# Mutational analysis of a minibinder against a ParE-like toxin

The target was a type II bacterial toxin-antitoxin system ParE-like toxin domain-containing protein from Betaproteobacteria.

Target sequence: MRRNYKKPFAQFVKKAHKPLQLAIEDEVEELCAAPELGEAKIGDLGGIRVHKFRFNRQQYLIAYRVLPQEFNAKGGALEVLWIDFYKVSSHENFYDELKKYLKAERNGHDDG

Starting binder sequence: MSRAERIARAKLAEFLKKPGYEARSPEEAYVYMLNYFMGFTEEEKEALARVLVEYFREKEAAQ

A model of the two together, with the target as the first chain:
């Protein structure tokens, strides 16, 4: 499964100390192998799944979404899937910041 | 109707009843449903894509 890291996710990982970076990498590998592990979200977070994990007695959240590479793949063709990792952080402001990012991304793809 | 198509149609009917689910296109709906339900077979994914294209064409024609 191919993976893509959105700016909020990449920025958090870049600033995290090494042990936390390694923990996040382990969770990314686990999610790539078993994307059903997270909880599906609805409403403003439709299409997002959230995975929770603990590190040093703190809880962290990972927001992600599984995507097909092609929507209209015709009969028998294998669909190449990838995972977009949107955000990782502790719980404070996680959902509010995630909602803002997703809204901007969705509207930023308007026909120019 | 194939079993895969019957499953895809049943899941779409369930998806349409959920509050807060609003998709602008068949592609967007496909991504939402993939992440909400998880576990579609490849045959079911193919059927779902066709069913979603049909649904949005009918919705647009009714405007």
């Amino acid at each position: 499964m191919r993976r893509n890291y959105k700016k909020p996710f990449a920025q958090f990982v870049k600033k995290a100390h090494k042990p936390l970076q390694l923990a996040i990498e382990d969770e990314v590998e686990e999610l790539c192998a078993a994307p059903e592990l997270g909880e599906a979200k609805i409403g403003d977070l439709g299409g997002i799944r959230v995975h929770k994990f603990r590190f040093n007695r703190q809880q962290y959240l990972i927001a992600y979404r599984v995507l097909p590479q092609e929507f209209n793949a015709k009969g028998g063709a294998l669909e190449v899937l990838w995972i977009d990792f949107y955000k990782v952080s502790s719980h404070e402001n996680f959902y509010d910041e995630l909602k803002k990012y997703l809204k901007a991304e969705r509207n930023g793809h308007d026909d120019g | 109707m194939s079993r895969a198509e019957r499953i895809a149609r049943a899941k779409l009917a369930e998806f349409l009843k959920k509050p807060g689910y609003e998709a602008r296109s068949p592609e967007e709906a496909y991504v939402y449903m993939l992440n909400y339900f998880m576990g579609f077979t490849e045959e079911e994914k193919e059927a779902l894509a066709r069913v979603l294209v049909e649904y949005f064409r009918e919705k647009e024609a009714a405007q």

Every structure described here, and every gain, loss or lack of change in binding, was computed rather than measured.

## 1. R24K + E27Q

Our model suggested that R24K + E27Q hindered recognition of the target. Binder Arg24, in the loop before helix 2, had rested against target Arg106 despite their like charges and had hydrogen-bonded to target Asn107. Lys24 only grazed Arg106 and lost the hydrogen bond, whereas Gln27, in helix 2, lay against target Phe71 as Glu27 had. This pointed to the loss of arginine's flat, hydrogen-bonding guanidinium group as the likelier cost, although neither mutation was tested alone. The starting sequence remained the working design.

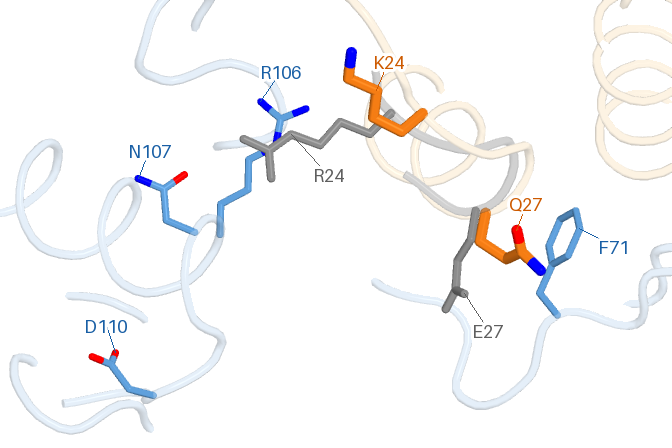
R24K + E27Q near target Phe71, Arg106 and Asn107, with old side chains in gray, new ones in orange and target residues in blue. Here and below, any dashes link polar atoms that lie close in one sampled model; the description keeps to bonds found in a majority of the models.

## 2. R24K + E27S

Introduced into the binder, R24K + E27S gave a predicted affinity that was severely compromised. The complex could no longer be modelled with confidence. Since the previous variant also carried Lys24, the further decline implicated binder position 27. Serine was probably too short to cover target Phe71 as the methylene groups of glutamate or glutamine could.

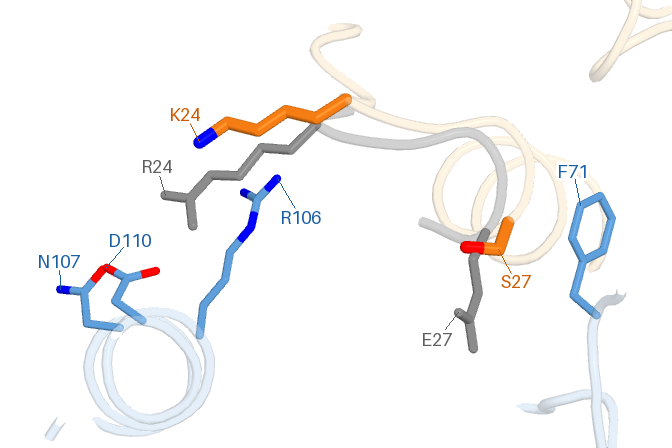
R24K + E27S with target Phe71, Arg106 and Asn107.

## 3. R24E + V53L

The computed affinity of the R24E + V53L variant, set against the working design, came out far behind. No reliable binding mode emerged. Glutamate at binder position 24 might have been expected to attract target Arg106, but it gave up the guanidinium group that had engaged Asn107. In helix 3, leucine may have been too long for the place that Val53 filled against target Phe71. The two effects could not be separated.

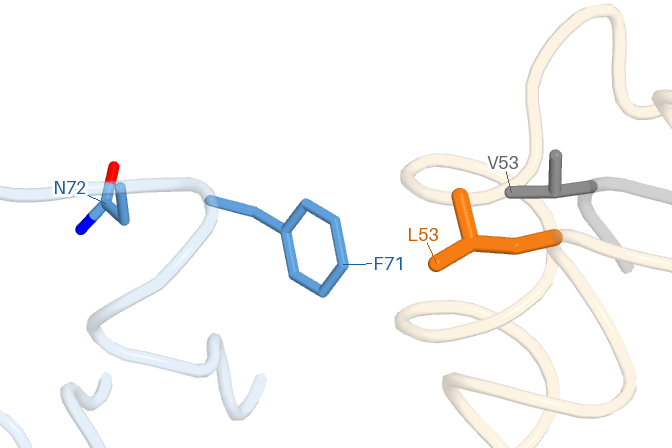
V53L beside target Phe71 and Asn72.

## 4. E27D + N35S

With E27D + N35S, predicted binding suffered greatly, and the binder's position became uncertain. Binder Asn35, in helix 2, had fitted against target Gly47, Arg65 and Val66, hydrogen-bonding to the backbone of Val66 and, through its own backbone, to target Arg49. Serine probably could not reach as far as that amide, while Asp27 offered less surface to target Phe71. Either shortening could have been responsible.

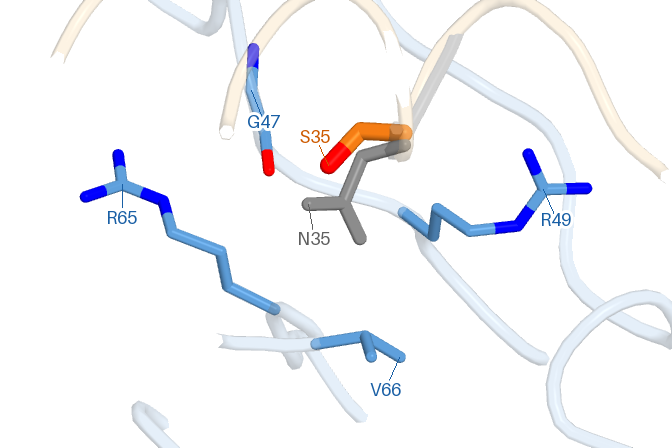
N35S, laid onto the earlier design's pose, with target Gly47, Arg49, Arg65 and Val66.

## 5. Y30F + A49R

For the Y30F + A49R variant, binding was expected to decrease sharply relative to the working design. The model found no dependable placement. Binder Tyr30, in helix 2, had lain against target Pro68, Phe71 and Glu79 and hydrogen-bonded to Glu79, a bond that the phenylalanine side chain cannot make. A49R put a long, charged side chain where a methyl group on helix 3 had touched Phe71. This pair alone could not show which change mattered.

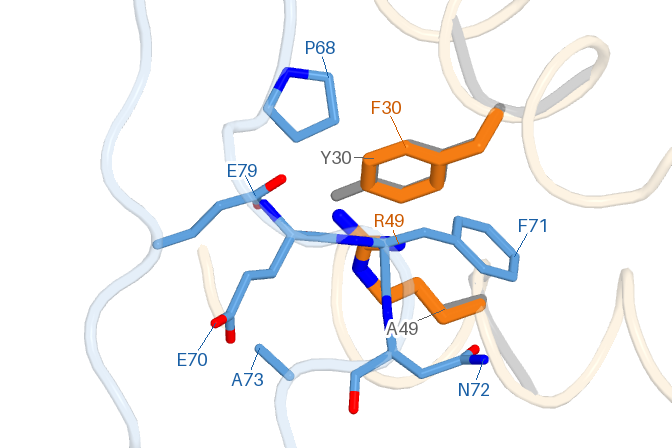
Y30F + A49R, laid onto the earlier design's pose, with target Pro68, Phe71, Asn72, Ala73 and Glu79.

## 6. G20V + Y30H

The model suggested that G20V + Y30H strongly hindered recognition, leaving the arrangement of the complex unresolved. Histidine is aromatic and can donate a hydrogen bond, but at binder position 30 it may have been too short to reach target Glu79. Binder Gly20 had only brushed target Gly43, so any harm from valine may have come from restricting the loop's backbone.

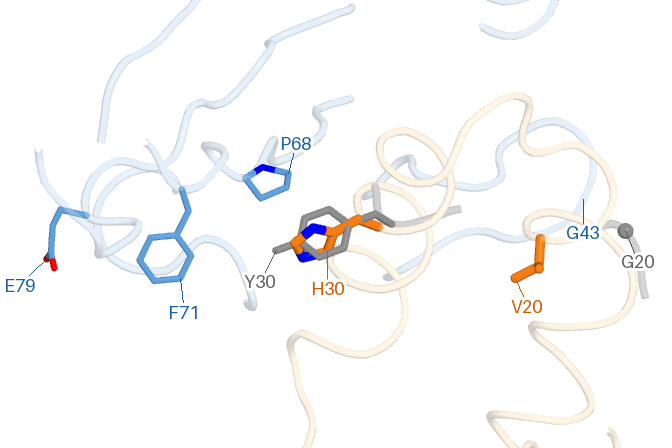
G20V + Y30H with target Gly43, Pro68, Phe71 and Glu79.

## 7. P19M + E46Q

Introducing P19M + E46Q gave an improved predicted affinity. In helix 3, binder Glu46 had touched target Gly75 and hydrogen-bonded to the backbone of Gly76. Gln46 kept the Gly75 contact and bonded to that residue's backbone instead. A neutral amide, able both to donate and to accept, plausibly suited this exposed stretch of main chain.

Binder Pro19 had lightly touched target Ile42 and Gly43, and Met19 made no lasting contact. Nearby, however, binder Tyr21 gained a contact with target Arg106, perhaps because removing proline let the loop adjust. Neither mutation could be credited alone, and both were carried forward in the new working design.

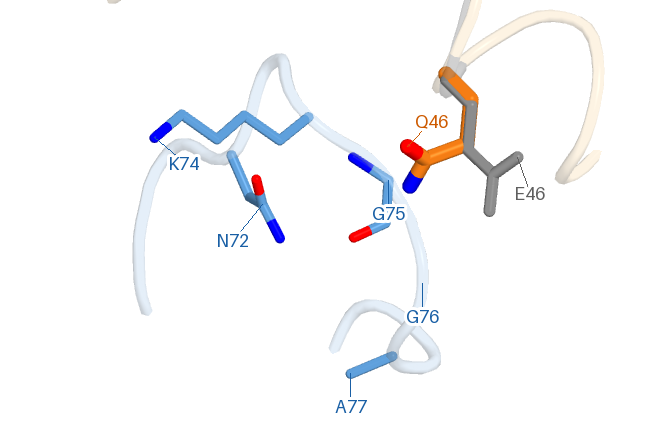
E46Q beside target Lys74, Gly75 and Gly76.

## 8. Y21F + N35Q

Set against the new working design, the Y21F + N35Q variant came out far behind in modelled affinity. It could not be placed reliably on the target. Phe21 lacked the hydroxyl of the binder tyrosine lying against target Arg106. Gln35 kept the amide but extended it by one methylene, which may have spoiled the hydrogen bond to the backbone of target Val66. Such bonds demand precise reach, because the main chain of a strand has little freedom to follow.

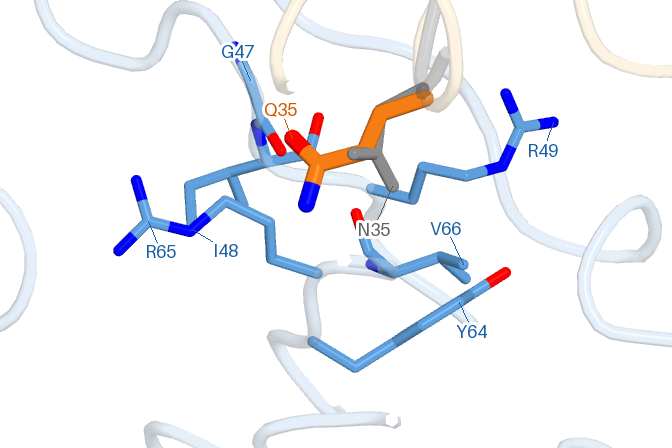
N35Q, laid onto the earlier design's pose, with target Gly47, Arg49, Arg65 and Val66.

## 9. G20H + E42D

In the case of G20H + E42D, computed binding suffered badly. Binder Glu42, in helix 3, had sat near the like charge of target Glu79, whereas neither Asp42 nor His20 made a persistent contact. The binder shifted as a whole. Its Leu34 and Met38 gained contacts with target Val66, but its Tyr21, Pro26 and Tyr30 lost theirs with target Arg106, Phe71 and Glu79, respectively. Removing an apparent repulsion was therefore not enough, and the contacts at the mutated positions did not explain the shift.

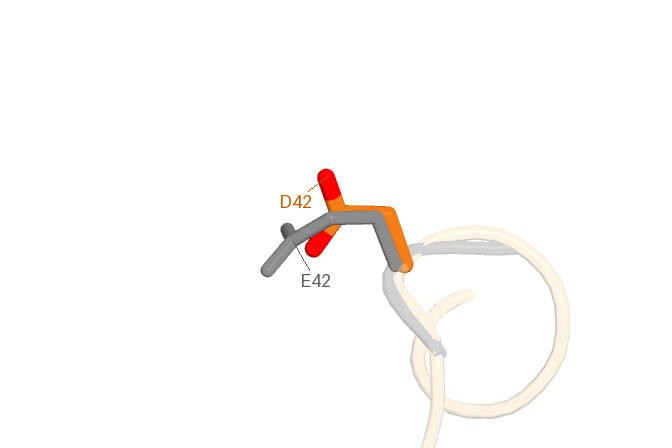
E42D, with the old binder laid onto the new pose and no target residue close enough to be drawn.

## 10. P26F + M38E

Once P26F + M38E was introduced, binding was expected to fall far below that of the working design. No well-defined complex was obtained. Binder Pro26, early in helix 2, had met target Phe71, where a bulky phenylalanine may not have fitted. Binder Met38, in the loop after that helix, had lain across target Pro35, Glu36 and Arg49. Glutamate there could in principle pair with the arginine, but it also brought negative charge toward Glu36 and sacrificed a nonpolar surface.

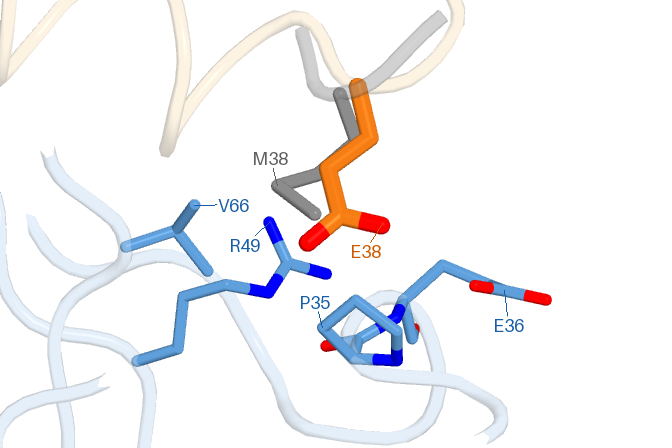
M38E, laid onto the earlier design's pose, with target Pro35, Glu36 and Arg49.

## 11. Y30F + Q46E

Our model suggested that Y30F + Q46E greatly weakened recognition. The binding mode was again indeterminate. Q46E gave up the amide that bonded to target Gly75, but it merely restored a residue with which the starting binder had formed a complex in the model. Suspicion therefore fell mainly on Y30F, shared with variant 5, and on the loss of the hydroxyl that bonded to target Glu79.

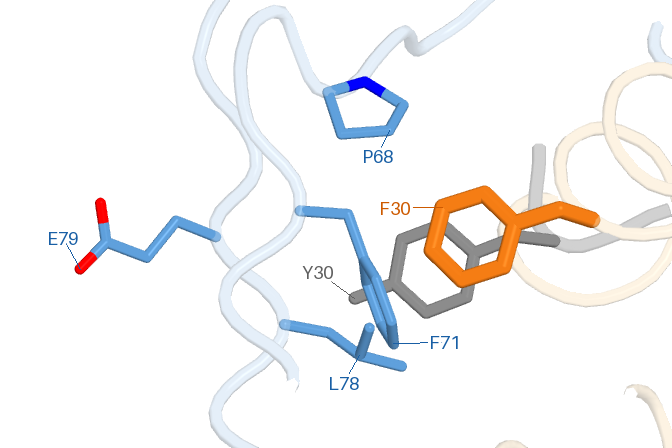
Y30F with target Pro68, Phe71 and Glu79.

## 12. V31I + M38E

Placed in the binder, V31I + M38E left the predicted affinity heavily compromised, with no trustworthy geometry for the complex. Binder Val31, in helix 2, had nestled against Arg65 and Leu67 on a target strand, where one more carbon may have caused crowding. M38E had now appeared in two strongly disfavored variants, consistent with a poor fit for a carboxylate beside target Glu36, although it was never tested alone.

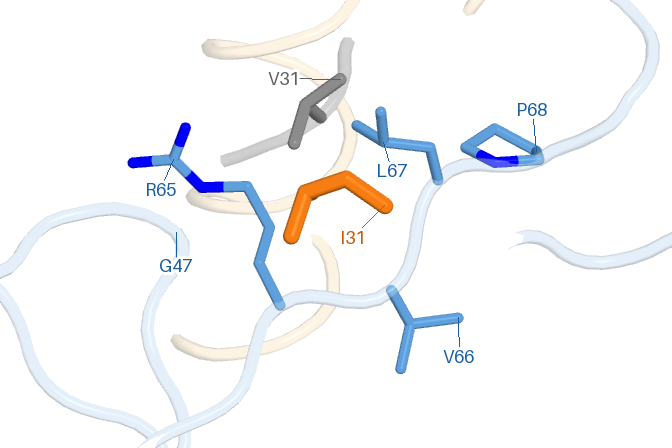
V31I with target Arg65, Val66 and Leu67.

## 13. R24K + M38L

The predicted affinity of the R24K + M38L variant came out well behind that of the working design. Binder Arg24 had been hydrogen-bonded to both target Asn107 and the backbone of target Arg106, and Lys24 kept only a glancing contact with Arg106. Leu38 still touched target Glu36 and Arg49 but no longer Pro35. Both mutations were conservative, yet each lost contacts, which suggested that shape and reach mattered beyond charge or hydrophobicity.

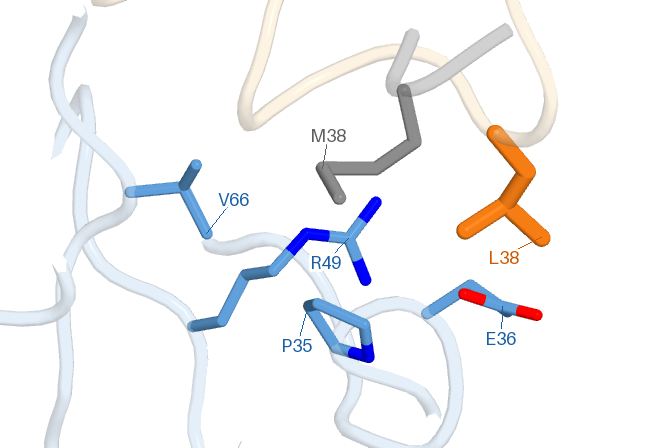
M38L with target Pro35, Glu36 and Arg49.

## 14. A23Q + P26D

With A23Q + P26D, modelled binding suffered severely, and no convincing orientation was found. Binder Ala23, in the loop, had been only at the fringe of target Arg106, so its contacts offered little explanation. Asp26 replaced a compact nonpolar ring with a carboxylate next to target Phe71. Together with variant 10, this hinted that proline's shape and rigidity suited the site.

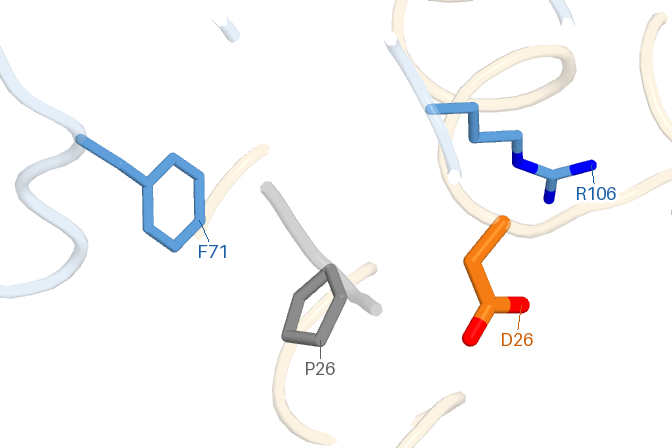
P26D, laid onto the earlier design's pose, with target Phe71 and Arg106.

## 15. V31I + N35K

For V31I + N35K, binding was expected to drop steeply relative to the working design. The model could not settle on a complex. Lysine replaced the short amide of binder Asn35 with a long, positive side chain in a site flanked by target Arg49 and Arg65. Serine, glutamine and lysine had now all fared poorly here, suggesting a close fit for asparagine, though each came with a second mutation. Ile31 may also have crowded target Leu67.

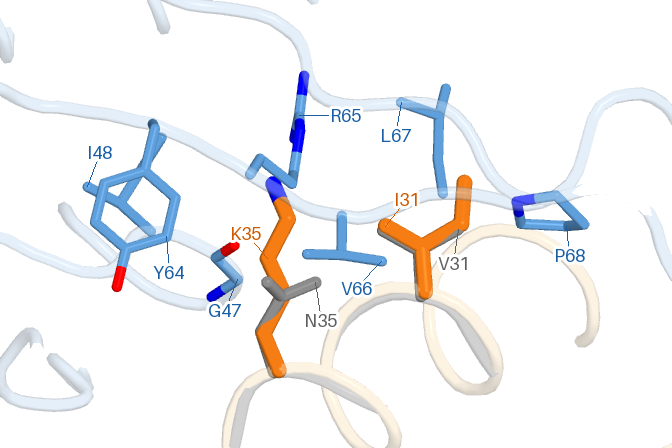
V31I + N35K, laid onto the earlier design's pose, with target Gly47, Arg65, Val66 and Leu67.

## 16. Y32W + A49R

The model suggested that Y32W + A49R enhanced recognition of the target. Binder Tyr32, in helix 2, had covered target Gly46 and Gly47. Trp32 kept those contacts, added a hydrogen bond to the Gly46 backbone and reached target Arg106. Glycines leave the main chain exposed, which plausibly suited a broad, flat indole with an NH donor.

Binder Arg49 retained the alanine's contacts with target Phe71 and Ala73, while adding a hydrogen bond to the backbone of target Asn72 and a salt bridge with target Glu79. Binder Arg24 lost its bond to the Arg106 backbone, but the gains apparently outweighed this. Both mutations entered the working design, their separate contributions unknown. That arginine was accommodated here further implicated Y30F in variant 5.

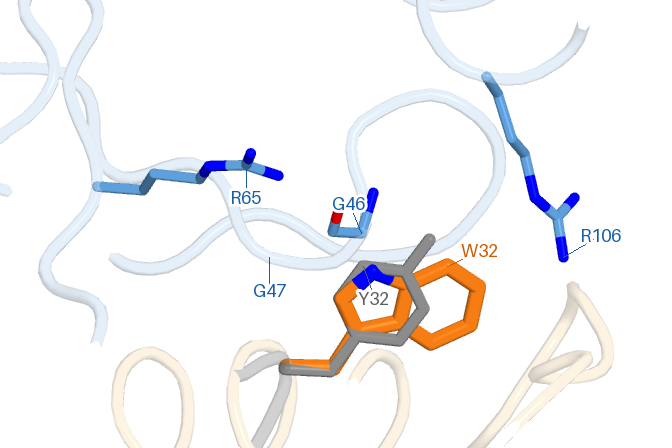
Y32W with target Gly46, Gly47 and Arg106.

## 17. Y30I + R49H

Introduced into this working design, Y30I + R49H gave a much poorer computed affinity. Binder Ile30 touched only target Phe71, losing Pro68 and Glu79, and His49 kept none of the arginine's contacts. The binder shifted, pulling its Pro26 and Val53 away from Phe71 and breaking a salt bridge between its Lys45 and Glu79. Shortening two side chains that both engaged Phe71 and Glu79 appeared to loosen this whole side of the interface.

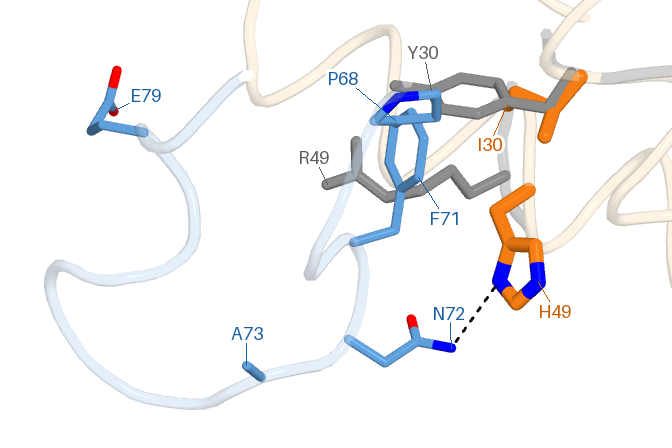
Y30I + R49H with target Pro68, Phe71, Asn72, Ala73 and Glu79.

## 18. Y30R + Q46N

The Y30R + Q46N variant came out far behind the working design in predicted affinity, and its placement was uncertain. Binder Gln46 by now only skimmed target Gly75, so shortening it put little direct contact at risk. Arginine at binder position 30 might have paired with target Glu79, but it lacked the aromatic ring that had fitted against Pro68 and Phe71. The poor showing of every variant at this position suggested that both tyrosine's ring and its hydroxyl mattered.

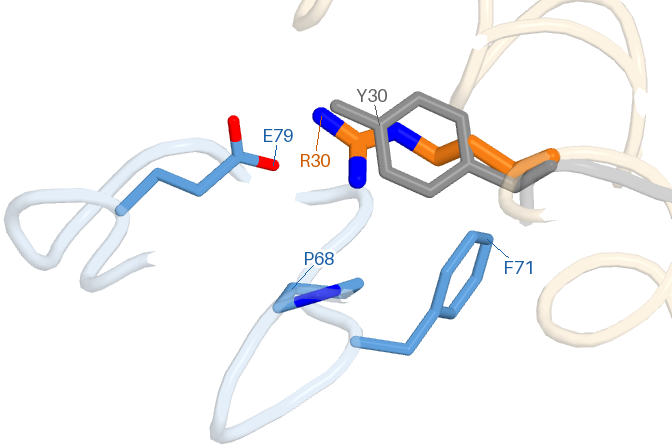
Y30R, laid onto the earlier design's pose, with target Pro68, Phe71 and Glu79.

## 19. E28K + W32H

As for E28K + W32H, predicted binding suffered greatly, and no credible complex was modelled. Binder Glu28, in helix 2, had formed a salt bridge with target Arg106, which lysine would turn into a repulsion. His32 offered a much smaller ring than tryptophan to span target Gly46, Gly47 and Arg106. Both changes probably weakened the hold on the same arginine, and neither was kept.

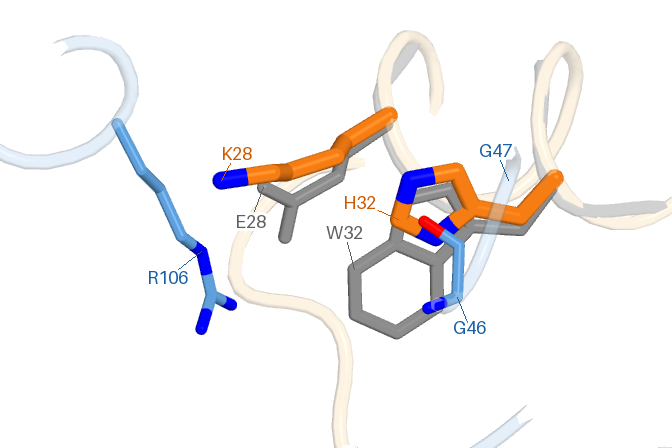
E28K + W32H, laid onto the earlier design's pose, with target Gly46, Gly47 and Arg106.

## The final design and what the target favored

The best design was variant 16, carrying P19M + Y32W + E46Q + A49R. It was predicted to bind far better than the starting sequence, and its interface was modelled with confidence.

Final binder sequence: MSRAERIARAKLAEFLKKMGYEARSPEEAYVWMLNYFMGFTEEEKQALRRVLVEYFREKEAAQ

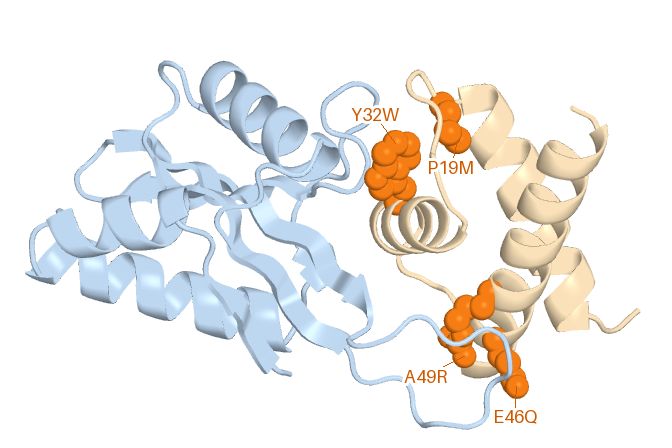
The whole final complex, with the target in pale blue, the binder in pale orange and the side chains that differ from the start as orange spheres.

Because mutations came in pairs, the preferences at individual positions remained inferences. At the heart of the interface, the predictions favored binder helix 2 bearing tyrosine at 30 to bridge target Pro68, Phe71 and Glu79, a compact valine at 31 against target Leu67, tryptophan at 32 over target Gly46 and Gly47, and asparagine at 35 to reach the backbone of target Val66. Just beyond the helix, a flexible, uncharged methionine at 38 spanned target Pro35, Glu36 and Arg49.

Target Phe71 was best enclosed by binder Pro26, Val53 and long side chains at 27 and 49. Arginine at 49 also joined binder Lys45 in pairing with target Glu79. Around target Arg106, the predictions favored binder Tyr21, a negative charge at 28 and arginine at 24, which also bonded to target Asn107. Binder Met19 and Gln46 were favored as a pair but had little direct contact in the final complex.

The predictions disfavored replacing binder Tyr30, Asn35 or Arg24, even with close relatives, as well as shortening position 27, placing acids at 26 or 38 and reversing the charge at 28. Above all, they favored side chains that preserved the existing fit while adding hydrogen bonds to the target's exposed backbone.